A nanobody against C. elegans eIF4E-5, substitution by substitution

The target is eukaryotic translation initiation factor 4E-5 from Caenorhabditis elegans, a member of the family of proteins that recognize the mRNA cap. The site spans a helix, the neighboring strands and nearby loops, and mixes aromatic and aliphatic side chains with polar and charged ones.

Target sequence: MTELTTPIYPLQRNWSWWFLNDDRNASWQDRLKKVYTFNTVPEFWAFYEAILPPSGLNDLCDYNVFRDDIQPKWEAPENWDGGRWLIIINKGKTPEVLDAVWLEILLALIGEQFGKDMESICGLVCNVRGQGSKISVWTKNCNDDDTNMRIGVVLKEKLMAAASKAHSKPLFDVIHYQTHRNCVKKTTSALKYKFSLKSIV

Starting nanobody: EVQLLESGGGEVQPGGSLRLSCAASGFTIDKYLMSWYRQAPGKQREWVSVIFGAGFIRYAESVKGRFTISRDNAKNTLYLQMSSLRAEDTAVYYCAKLEITRSGVHEYWGQGTLVTVKP

Computed backbone of the complex, before any changes:
Amino acid sequence: MTELTTPIYPLQRNWSWWFLNDDRNASWQDRLKKVYTFNTVPEFWAFYEAILPPSGLNDLCDYNVFRDDIQPKWEAPENWDGGRWLIIINKGKTPEVLDAVWLEILLALIGEQFGKDMESICGLVCNVRGQGSKISVWTKNCNDDDTNMRIGVVLKEKLMAAASKAHSKPLFDVIHYQTHRNCVKKTTSALKYKFSLKSIV
Amino acid sequence: EVQLLESGGGEVQPGGSLRLSCAASGFTIDKYLMSWYRQAPGKQREWVSVIFGAGFIRYAESVKGRFTISRDNAKNTLYLQMSSLRAEDTAVYYCAKLEITRSGVHEYWGQGTLVTVKP
Repeated sequence: MTELTTPIYPLQRNWSWWFLNDDRNASWQDRLKKVYTFNTVPEFWAFYEAILPPSGLNDLCDYNVFRDDIQPKWEAPENWDGGRWLIIINKGKTPEVLDAVWLEILLALIGEQFGKDMESICGLVCNVRGQGSKISVWTKNCNDDDTNMRIGVVLKEKLMAAASKAHSKPLFDVIHYQTHRNCVKKTTSALKYKFSLKSIV
Repeated sequence: EVQLLESGGGEVQPGGSLRLSCAASGFTIDKYLMSWYRQAPGKQREWVSVIFGAGFIRYAESVKGRFTISRDNAKNTLYLQMSSLRAEDTAVYYCAKLEITRSGVHEYWGQGTLVTVKP
């Protein structure tokens, strides 16, 4: 790690920011680019202020923020047996809601607010889609139900906090946990989601 | 049109100093991630230093303490002050702009300026 001229506030780990572009004529590998790797708080904010928020991206673009050189693909060794908490941002929500939710979860992640369960988290993905964007937290072991449920509870709390800051109605009714391999192979399965958590009673 | 033009390269003795400049046009340098890279003959291009719009700076380990990146926003120019130069610093030096657009990541490069440190 290169010493920084102003490092006072280190992060606990390296985080890499990846961009998937919207070129439908290119292979997925050619669409994906690692943009920057950061490991301090000032560095993160310098980078974040230099880029577009998710709402500024074209349809079909993704942002991916993954720790410790983990590649943002389900085939990677760290993700192979994993899954994701899926948060769907309804298409009727304002662009500010997407950006607020993204930043709240991103800060929770790089700020280590999942405690010991951070070791089970691989990364964070935003899929920008015209019919409704998705934010996902990827976890390494889809069979670790206790850990995955604790992660989901923290995500629920962060989503409620993001809604409060945006002065918005509830952002979502429910968040879902899916295994990566079942999600890829089963488009019509009755057991699409392994878990769900409701945000409102 | 984005354009980057490096200058200030030349021959220097070991232990000497040079200041490279990168004149930018078509954009304002203080709003983007700006970097220096170098490429020695027969080697891959390697990162040297970066400066962000907010002023954050980072250096490659091989140049830390010897090189200083800076910019003059009024002149829209990026600089690399090199000191304590060594033979291994011989390379073509490039400045680069990184931009994330709504549709992709774009990297813009200058033509480069040659730095030769005599053995």

Numbering runs sequentially along each chain, without an antibody scheme. All structures and binding outcomes here come from prediction, and none has been measured.

In the starting model, the nanobody's Leu33 in CDR1 rests on target Tyr36. From CDR2, Phe52 and Phe56 lie against the target helix, while Arg58 pairs with its Glu43. From CDR3, Ile100 and Val105 meet target Phe19, Arg102 makes a main-chain hydrogen bond with target Asn58, and Glu107 forms a salt bridge with target Lys33. Each step is made on the current lead, initially this design, and judged against it.

Step 1. The nanobody's phenylalanine 52 goes to alanine, removing a ring that lies against target Tyr36, Ala46 and Phe47. Predicted binding is greatly reduced, and the complex can no longer be modelled with confidence. A methyl group probably leaves too much of this hydrophobic patch uncovered.

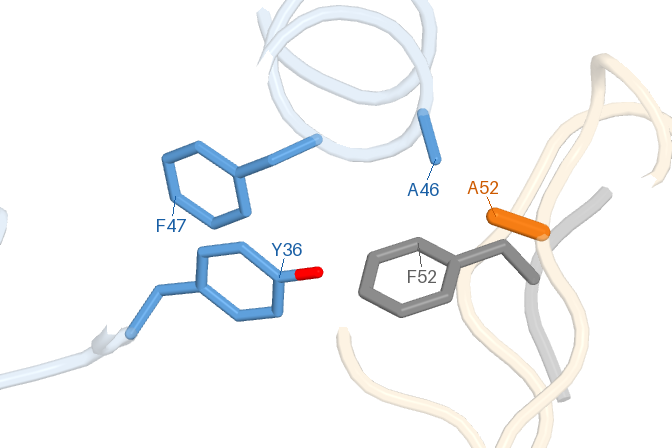
Phenylalanine 52 to alanine, with the old side chain in gray, the new one in orange, and target Tyr36, Ala46 and Phe47 in blue. These views use one predicted model apiece and draw its polar contacts as dashes; the text goes by what most predictions agree on, which may be fewer bonds.

Step 2. Two substitutions come together, tyrosine 59 to asparagine and isoleucine 100 to histidine. Tyr59 in CDR2 has no consistent partner, whereas Ile100 sits among target Phe19, Val35 and Ile51. The pair sharply reduces predicted binding, and no reliable arrangement emerges. A polar imidazole on that greasy surface is the likelier cause, although the two effects cannot be separated.

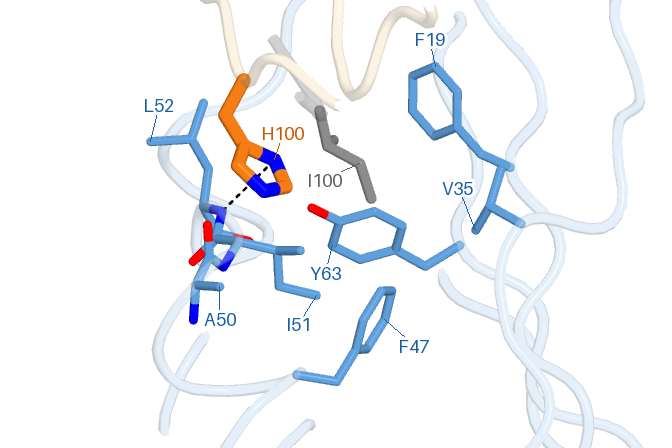
Isoleucine 100 to histidine, with target residues including Phe19, Val35 and Ile51.

Step 3. Changing phenylalanine 56 to arginine replaces the ring that covers Pro42, Glu43 and Ala46 on the target helix. Predicted binding is much reduced, and the nanobody's placement becomes uncertain. An arginine might in principle pair with Glu43, but a flexible, charged chain is presumably a poor replacement for a flat face over proline and alanine.

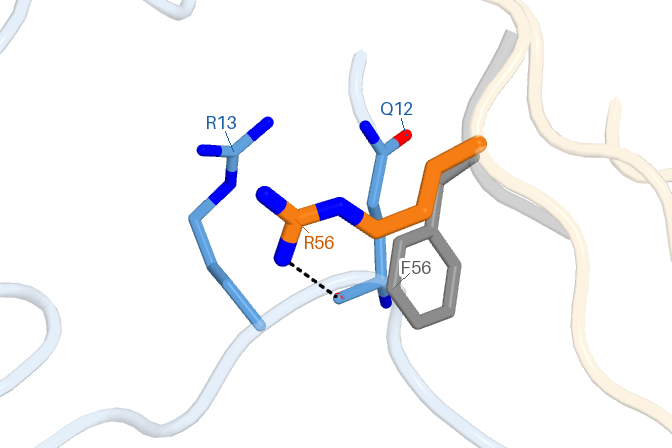
Phenylalanine 56 to arginine, with the old binder laid onto the new pose and target Gln12 and Arg13 drawn.

Step 4. The substitution is arginine 58 to glutamine. The arginine forms a salt bridge with target Glu43 and a hydrogen bond to the backbone of target Thr37. There is a large reduction in predicted binding, with no dependable model of the interface. Losing those polar links may be more than this particular design can absorb, though that does not establish a general need for charge here.

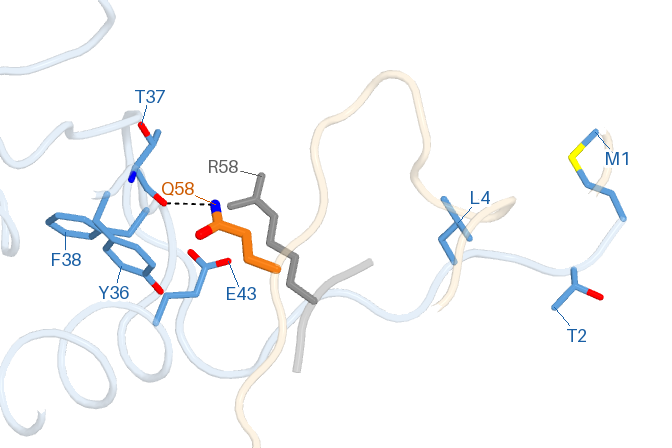
Arginine 58 to glutamine, with target residues including Tyr36, Thr37 and Glu43.

Step 5. Taking isoleucine 100 to valine trims one carbon from the side chain that meets target Phe19, Val35 and Ile51. Predicted binding is greatly improved, and this becomes the current lead. Val100 keeps Phe19 and Ile51 but gives up Val35, and the salt bridge from nanobody Glu107 to target Lys33 also disappears. The smaller branched residue may let CDR3 settle more comfortably, but the contacts alone do not explain the gain.

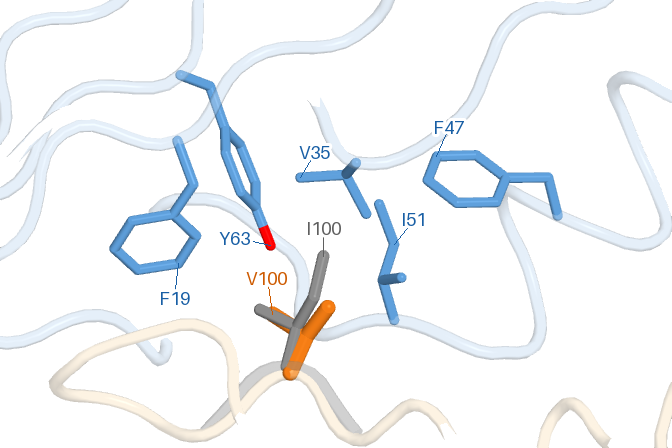
Isoleucine 100 to valine, shown with target Phe19, Val35, Phe47, Ile51 and Tyr63.

Step 6. Arginine 58 to lysine is paired with glutamate 99 to glutamine. In the current lead, Arg58 lies against target Glu43 and forms a salt bridge with it, while Glu99 in CDR3 makes no lasting contact. A slight improvement in predicted binding follows, and both substitutions are carried forward. Lys58 preserves the interactions with Glu43 and adds a hydrogen bond to target Asn39, while Gln99 remains unengaged. The new bond could account for the gain, but so could the removal of a negative charge.

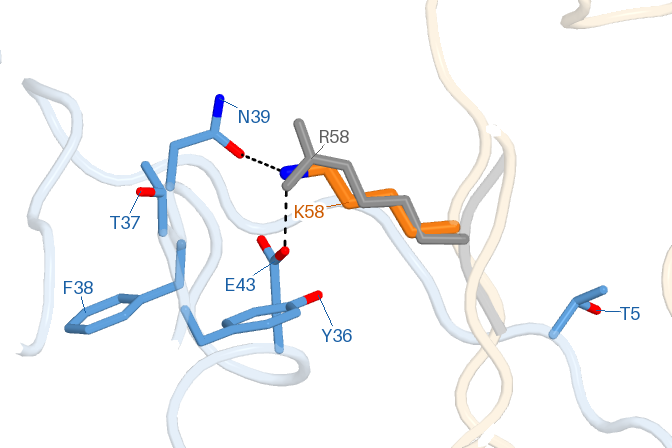
Arginine 58 to lysine, with target residues including Thr37, Asn39 and Glu43.

Step 7. This step combines lysine 58 to valine with valine 105 to glutamine. Lys58 engages target Asn39 and Glu43, and Val105 leans on target Phe19 and Lys33. Predicted binding is strongly reduced, and the nanobody finds no convincing position. Valine cannot hydrogen bond through its side chain, and glutamine puts an amide into a nonpolar contact, so either could be responsible.

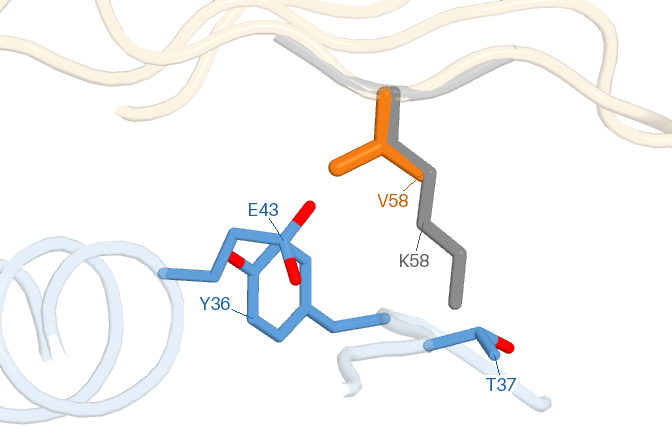
Lysine 58 to valine, with the old binder superposed on the new pose and target Tyr36, Thr37 and Glu43 drawn.

Step 8. Lysine 58 to tyrosine comes with valine 100 to isoleucine, changing both the partner of target Asn39 and Glu43 and the residue on target Phe19 and Ile51. The result is a large reduction in predicted binding, leaving no trustworthy contacts to inspect. Isoleucine is already the less favored residue at 100, and a bulky ring beside Glu43 may add to the cost.

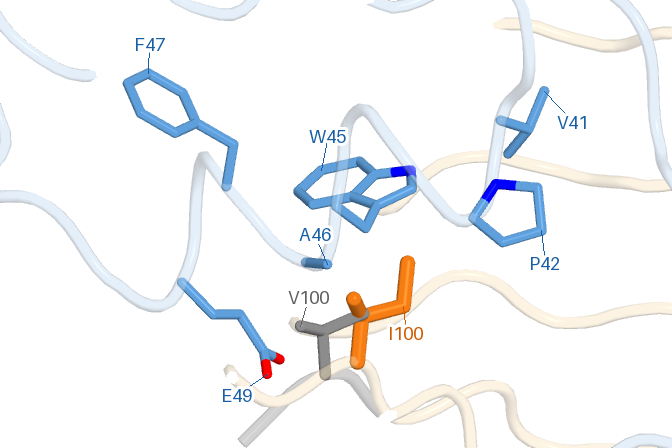
Valine 100 to isoleucine, with the old binder laid onto the new pose and target residues including Pro42, Trp45 and Ala46.

Step 9. In CDR3, glycine 104 goes to leucine at a point where the loop only grazes target Phe19 and Asn21. Predicted binding is reduced by a wide margin, and the binding mode is unresolved. There may be no room for a side chain here, or the loop may need a backbone conformation that glycine adopts more easily.

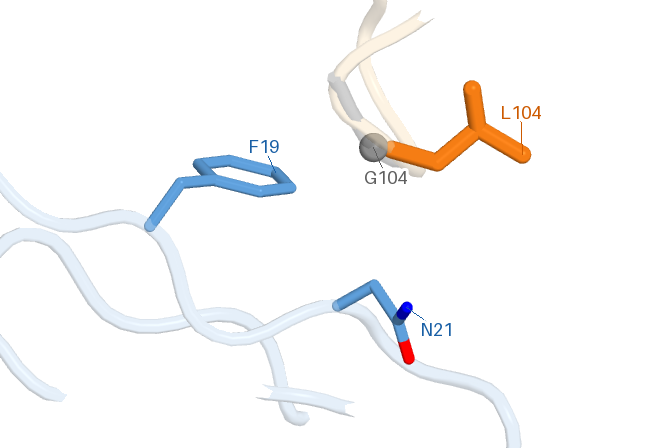
Glycine 104 to leucine, beside target Phe19 and Asn21.

Step 10. Leucine 33 to isoleucine moves the branch point of the CDR1 side chain that rests on target Tyr36. Predicted binding is slightly improved, and the current lead now includes Ile33. The new residue contacts target Phe47 and Ala50 in place of Tyr36. With size and hydrophobicity essentially the same, the gain probably reflects a shape that fits the helix a little better.

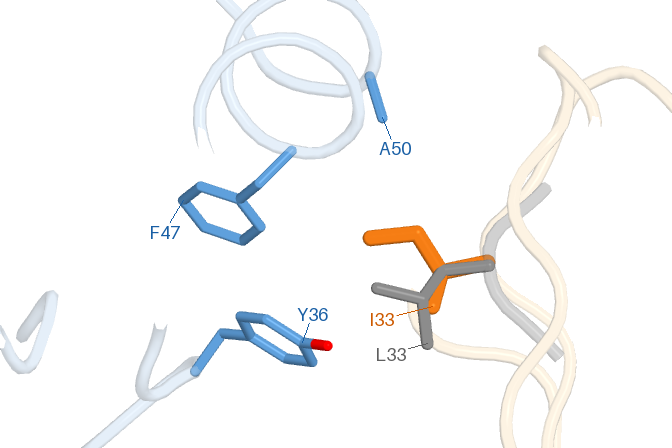
Leucine 33 to isoleucine, with target Tyr36, Phe47 and Ala50.

Step 11. Aspartate 30 to serine is made alongside lysine 58 to asparagine. Asp30 in CDR1 has no regular contact with the target, and Lys58 in the current lead lies against target Glu43 in a salt bridge. Predicted binding is essentially unchanged, and neither substitution is kept. Ser30 is likewise unengaged, while Asn58 hydrogen bonds to Glu43. It appears that a suitably placed neutral donor can stand in for the charge in this background. The contrast with glutamine in step 4 may reflect side-chain length or the substitutions acquired since.

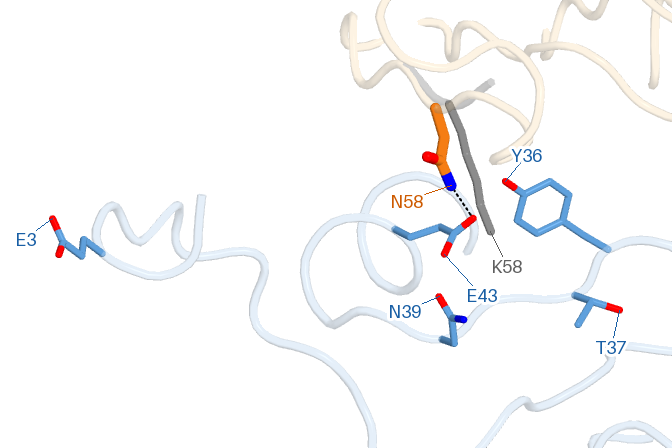
Lysine 58 to asparagine, with target residues including Asn39 and Glu43.

Step 12. Phenylalanine 52 to tryptophan enlarges the ring that sits against target Tyr36, Ala46 and Phe47. This greatly reduces predicted binding, and the model gives no well-defined complex. Taken with the alanine result, it suggests a space of rather exact dimensions, which a phenyl ring fills and an indole overfills.

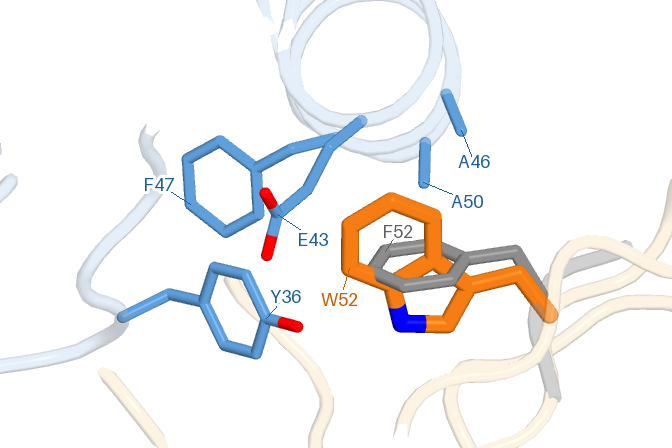
Phenylalanine 52 to tryptophan, with target residues including Tyr36, Ala46 and Phe47.

Step 13. Neighbors in CDR3 change together, valine 100 to glutamine and threonine 101 to methionine. Val100 contacts target Phe19 and Ile51, while Thr101 just brushes target Phe19, Leu52 and Leu57. Predicted binding is heavily reduced. Gln100 leaves Phe19, lies against Ile51 and Leu52, and hydrogen bonds to target Tyr63, while Met101 stays as marginal as the threonine. Nanobody Arg102 loses its packing against target Leu57 and Asn58. Contacts appear elsewhere, including nanobody Phe52 with target Ala50 and nanobody Lys58 with the backbone of target Thr37, but they seem not to compensate for a disturbed CDR3. The blame cannot be assigned to either substitution alone.

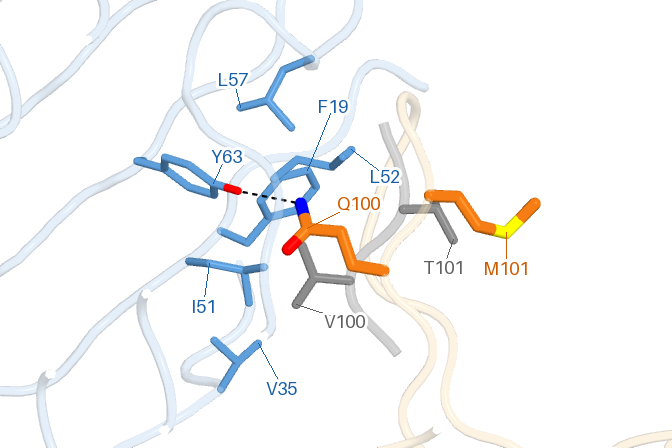
Valine 100 to glutamine and threonine 101 to methionine, with target residues including Phe19, Ile51, Leu52 and Tyr63.

Step 14. Serine 103 goes to isoleucine, where CDR3 makes only glancing contact with target Phe19, Asn21, Asp22, Asn58 and Cys61. Predicted binding is reduced. Ile103 settles against target Asn58, but its neighbor Arg102 stops packing against target Leu57 and Asn58. The bulkier residue seems to win its contact at the arginine's expense, in surroundings that are fairly polar anyway.

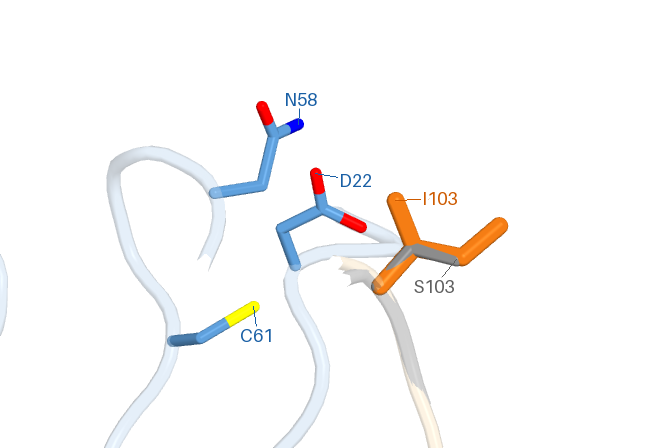
Serine 103 to isoleucine, with target Asp22, Asn58 and Cys61.

Step 15. The substitution is arginine 102 to phenylalanine. The arginine lies along target Leu57 and Asn58 and shares a main-chain hydrogen bond with the latter. The change reduces predicted binding. Phe102 keeps both the bond and the packing with Asn58 but loses Leu57, so a long, flexible side chain may follow this loop better than a rigid ring. New framework contacts, from nanobody Val50 to target Tyr36 and from nanobody Glu61 and Lys64 to the backbone of target Met1, do not make up the difference.

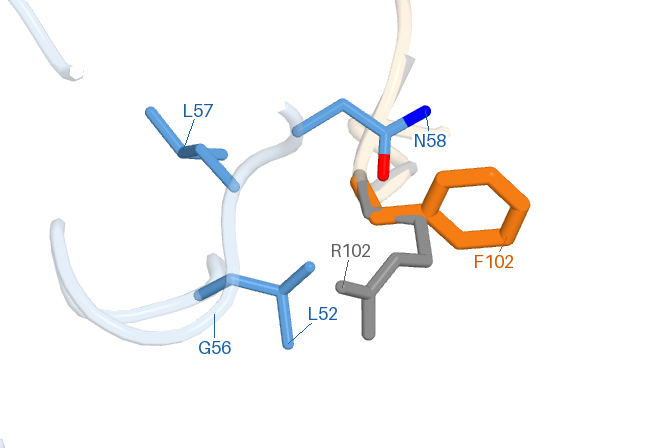
Arginine 102 to phenylalanine, with target Leu52, Gly56, Leu57 and Asn58.

Step 16. Lysine 58 to asparagine is combined with valine 100 to isoleucine, replacing the salt-bridge partner of target Glu43 and the residue on target Phe19 and Ile51. Predicted binding comes out reduced. Nanobody Asn58 hydrogen bonds to Glu43 and touches target Thr5, and Ile100 reaches target Val35 again. The nanobody also gains contacts with target Glu3, Leu4 and Tyr36. Since asparagine is tolerated in step 11, isoleucine is the likelier cause, in agreement with step 5.

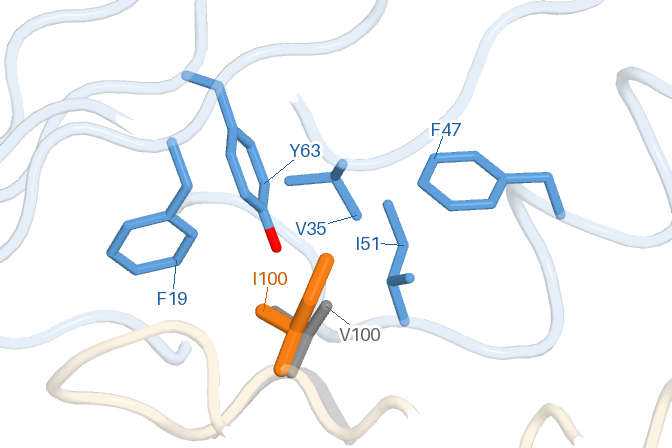
Valine 100 to isoleucine, with target residues including Phe19, Val35 and Ile51.

Step 17. Isoleucine 33 to leucine accompanies lysine 58 to asparagine. Ile33 sits on target Phe47 and Ala50, and Lys58 pairs with target Glu43. Together the substitutions reduce predicted binding. Leu33 returns to target Tyr36 and the asparagine hydrogen bonds to Glu43, while nanobody Val50, Ile57 and Arg71 pick up target Tyr36, Glu3 and Met1, respectively. Losing the helix contact at 33 plausibly contributes, perhaps more so when the salt bridge is also absent.

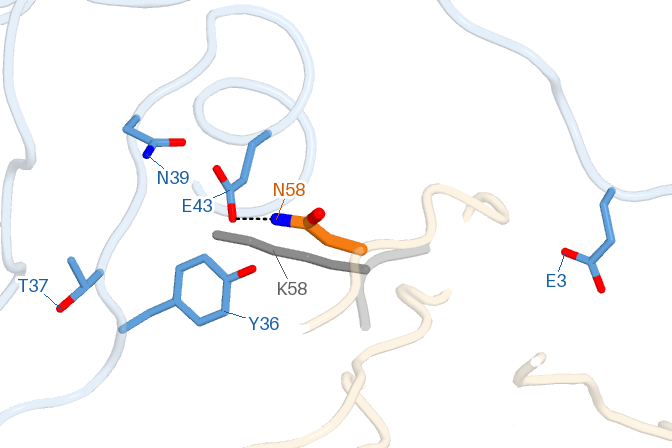
Lysine 58 to asparagine, shown with target Glu3, Tyr36, Thr37, Asn39 and Glu43.

Step 18. Within CDR2, phenylalanine 52 to tyrosine is joined by isoleucine 57 to arginine. Phe52 contacts target Tyr36, Ala46 and Phe47, whereas Ile57 has no stable partner on the target. Predicted binding is greatly reduced, and the docking becomes unreliable. Burying a hydroxyl in a snug hydrophobic space would fit the other results at 52, although the arginine may also contribute.

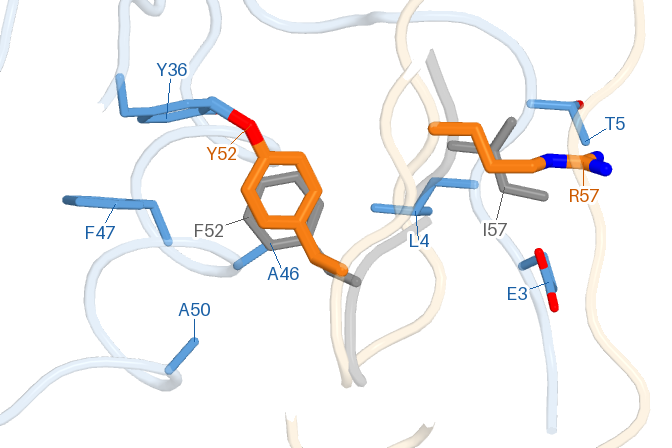
Phenylalanine 52 to tyrosine and isoleucine 57 to arginine, with target residues including Glu3, Tyr36, Ala46 and Phe47.

The best design overall is the lead from step 10, carrying leucine 33 to isoleucine, arginine 58 to lysine, glutamate 99 to glutamine and isoleucine 100 to valine. Its predicted binding is greatly improved over the start, and its interface is modelled with confidence.

Final nanobody: EVQLLESGGGEVQPGGSLRLSCAASGFTIDKYIMSWYRQAPGKQREWVSVIFGAGFIKYAESVKGRFTISRDNAKNTLYLQMSSLRAEDTAVYYCAKLQVTRSGVHEYWGQGTLVTVKP

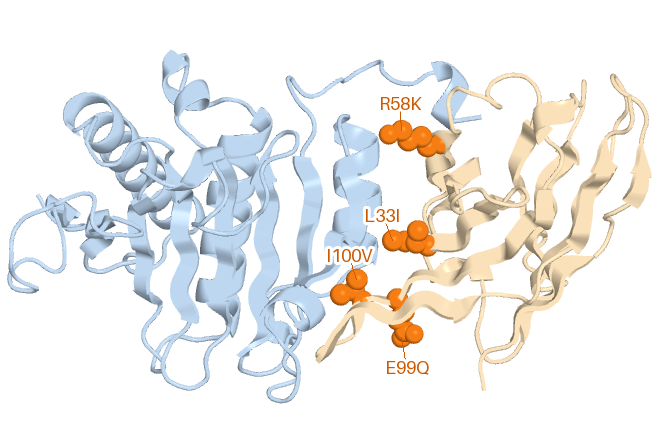
The whole final complex, with the target in pale blue, the nanobody in pale orange, and the side chains that differ from the start as orange spheres.

Against this target, the predictions favor hydrophobic side chains of closely matched size. On the helix, that means phenylalanine at nanobody position 52 against target Tyr36, Ala46 and Phe47, phenylalanine at 56 over target Pro42, Glu43 and Ala46, and, by a small margin, isoleucine at 33 against target Phe47 and Ala50. Position 58 does best with a polar partner for target Glu43, either lysine or, apparently, asparagine. In CDR3, the clearest gain comes from valine at 100 on target Phe19 and Ile51. Arginine at 102 follows the target loop at Leu57 and Asn58, and valine at 105 also covers Phe19, though it is never varied alone.

The predictions disfavor shrinking or enlarging the ring at 52, arginine at 56, phenylalanine at 102, and bulky hydrophobic residues in place of the nanobody's Ser103 and Gly104. Glutamine at 58 fares poorly in the starting design. Valine or tyrosine at 58 and polar residues at 100 also look unfavorable, although that evidence comes from paired substitutions. Extra contacts, especially with the target's N-terminus, are not in themselves a sign of better predicted binding.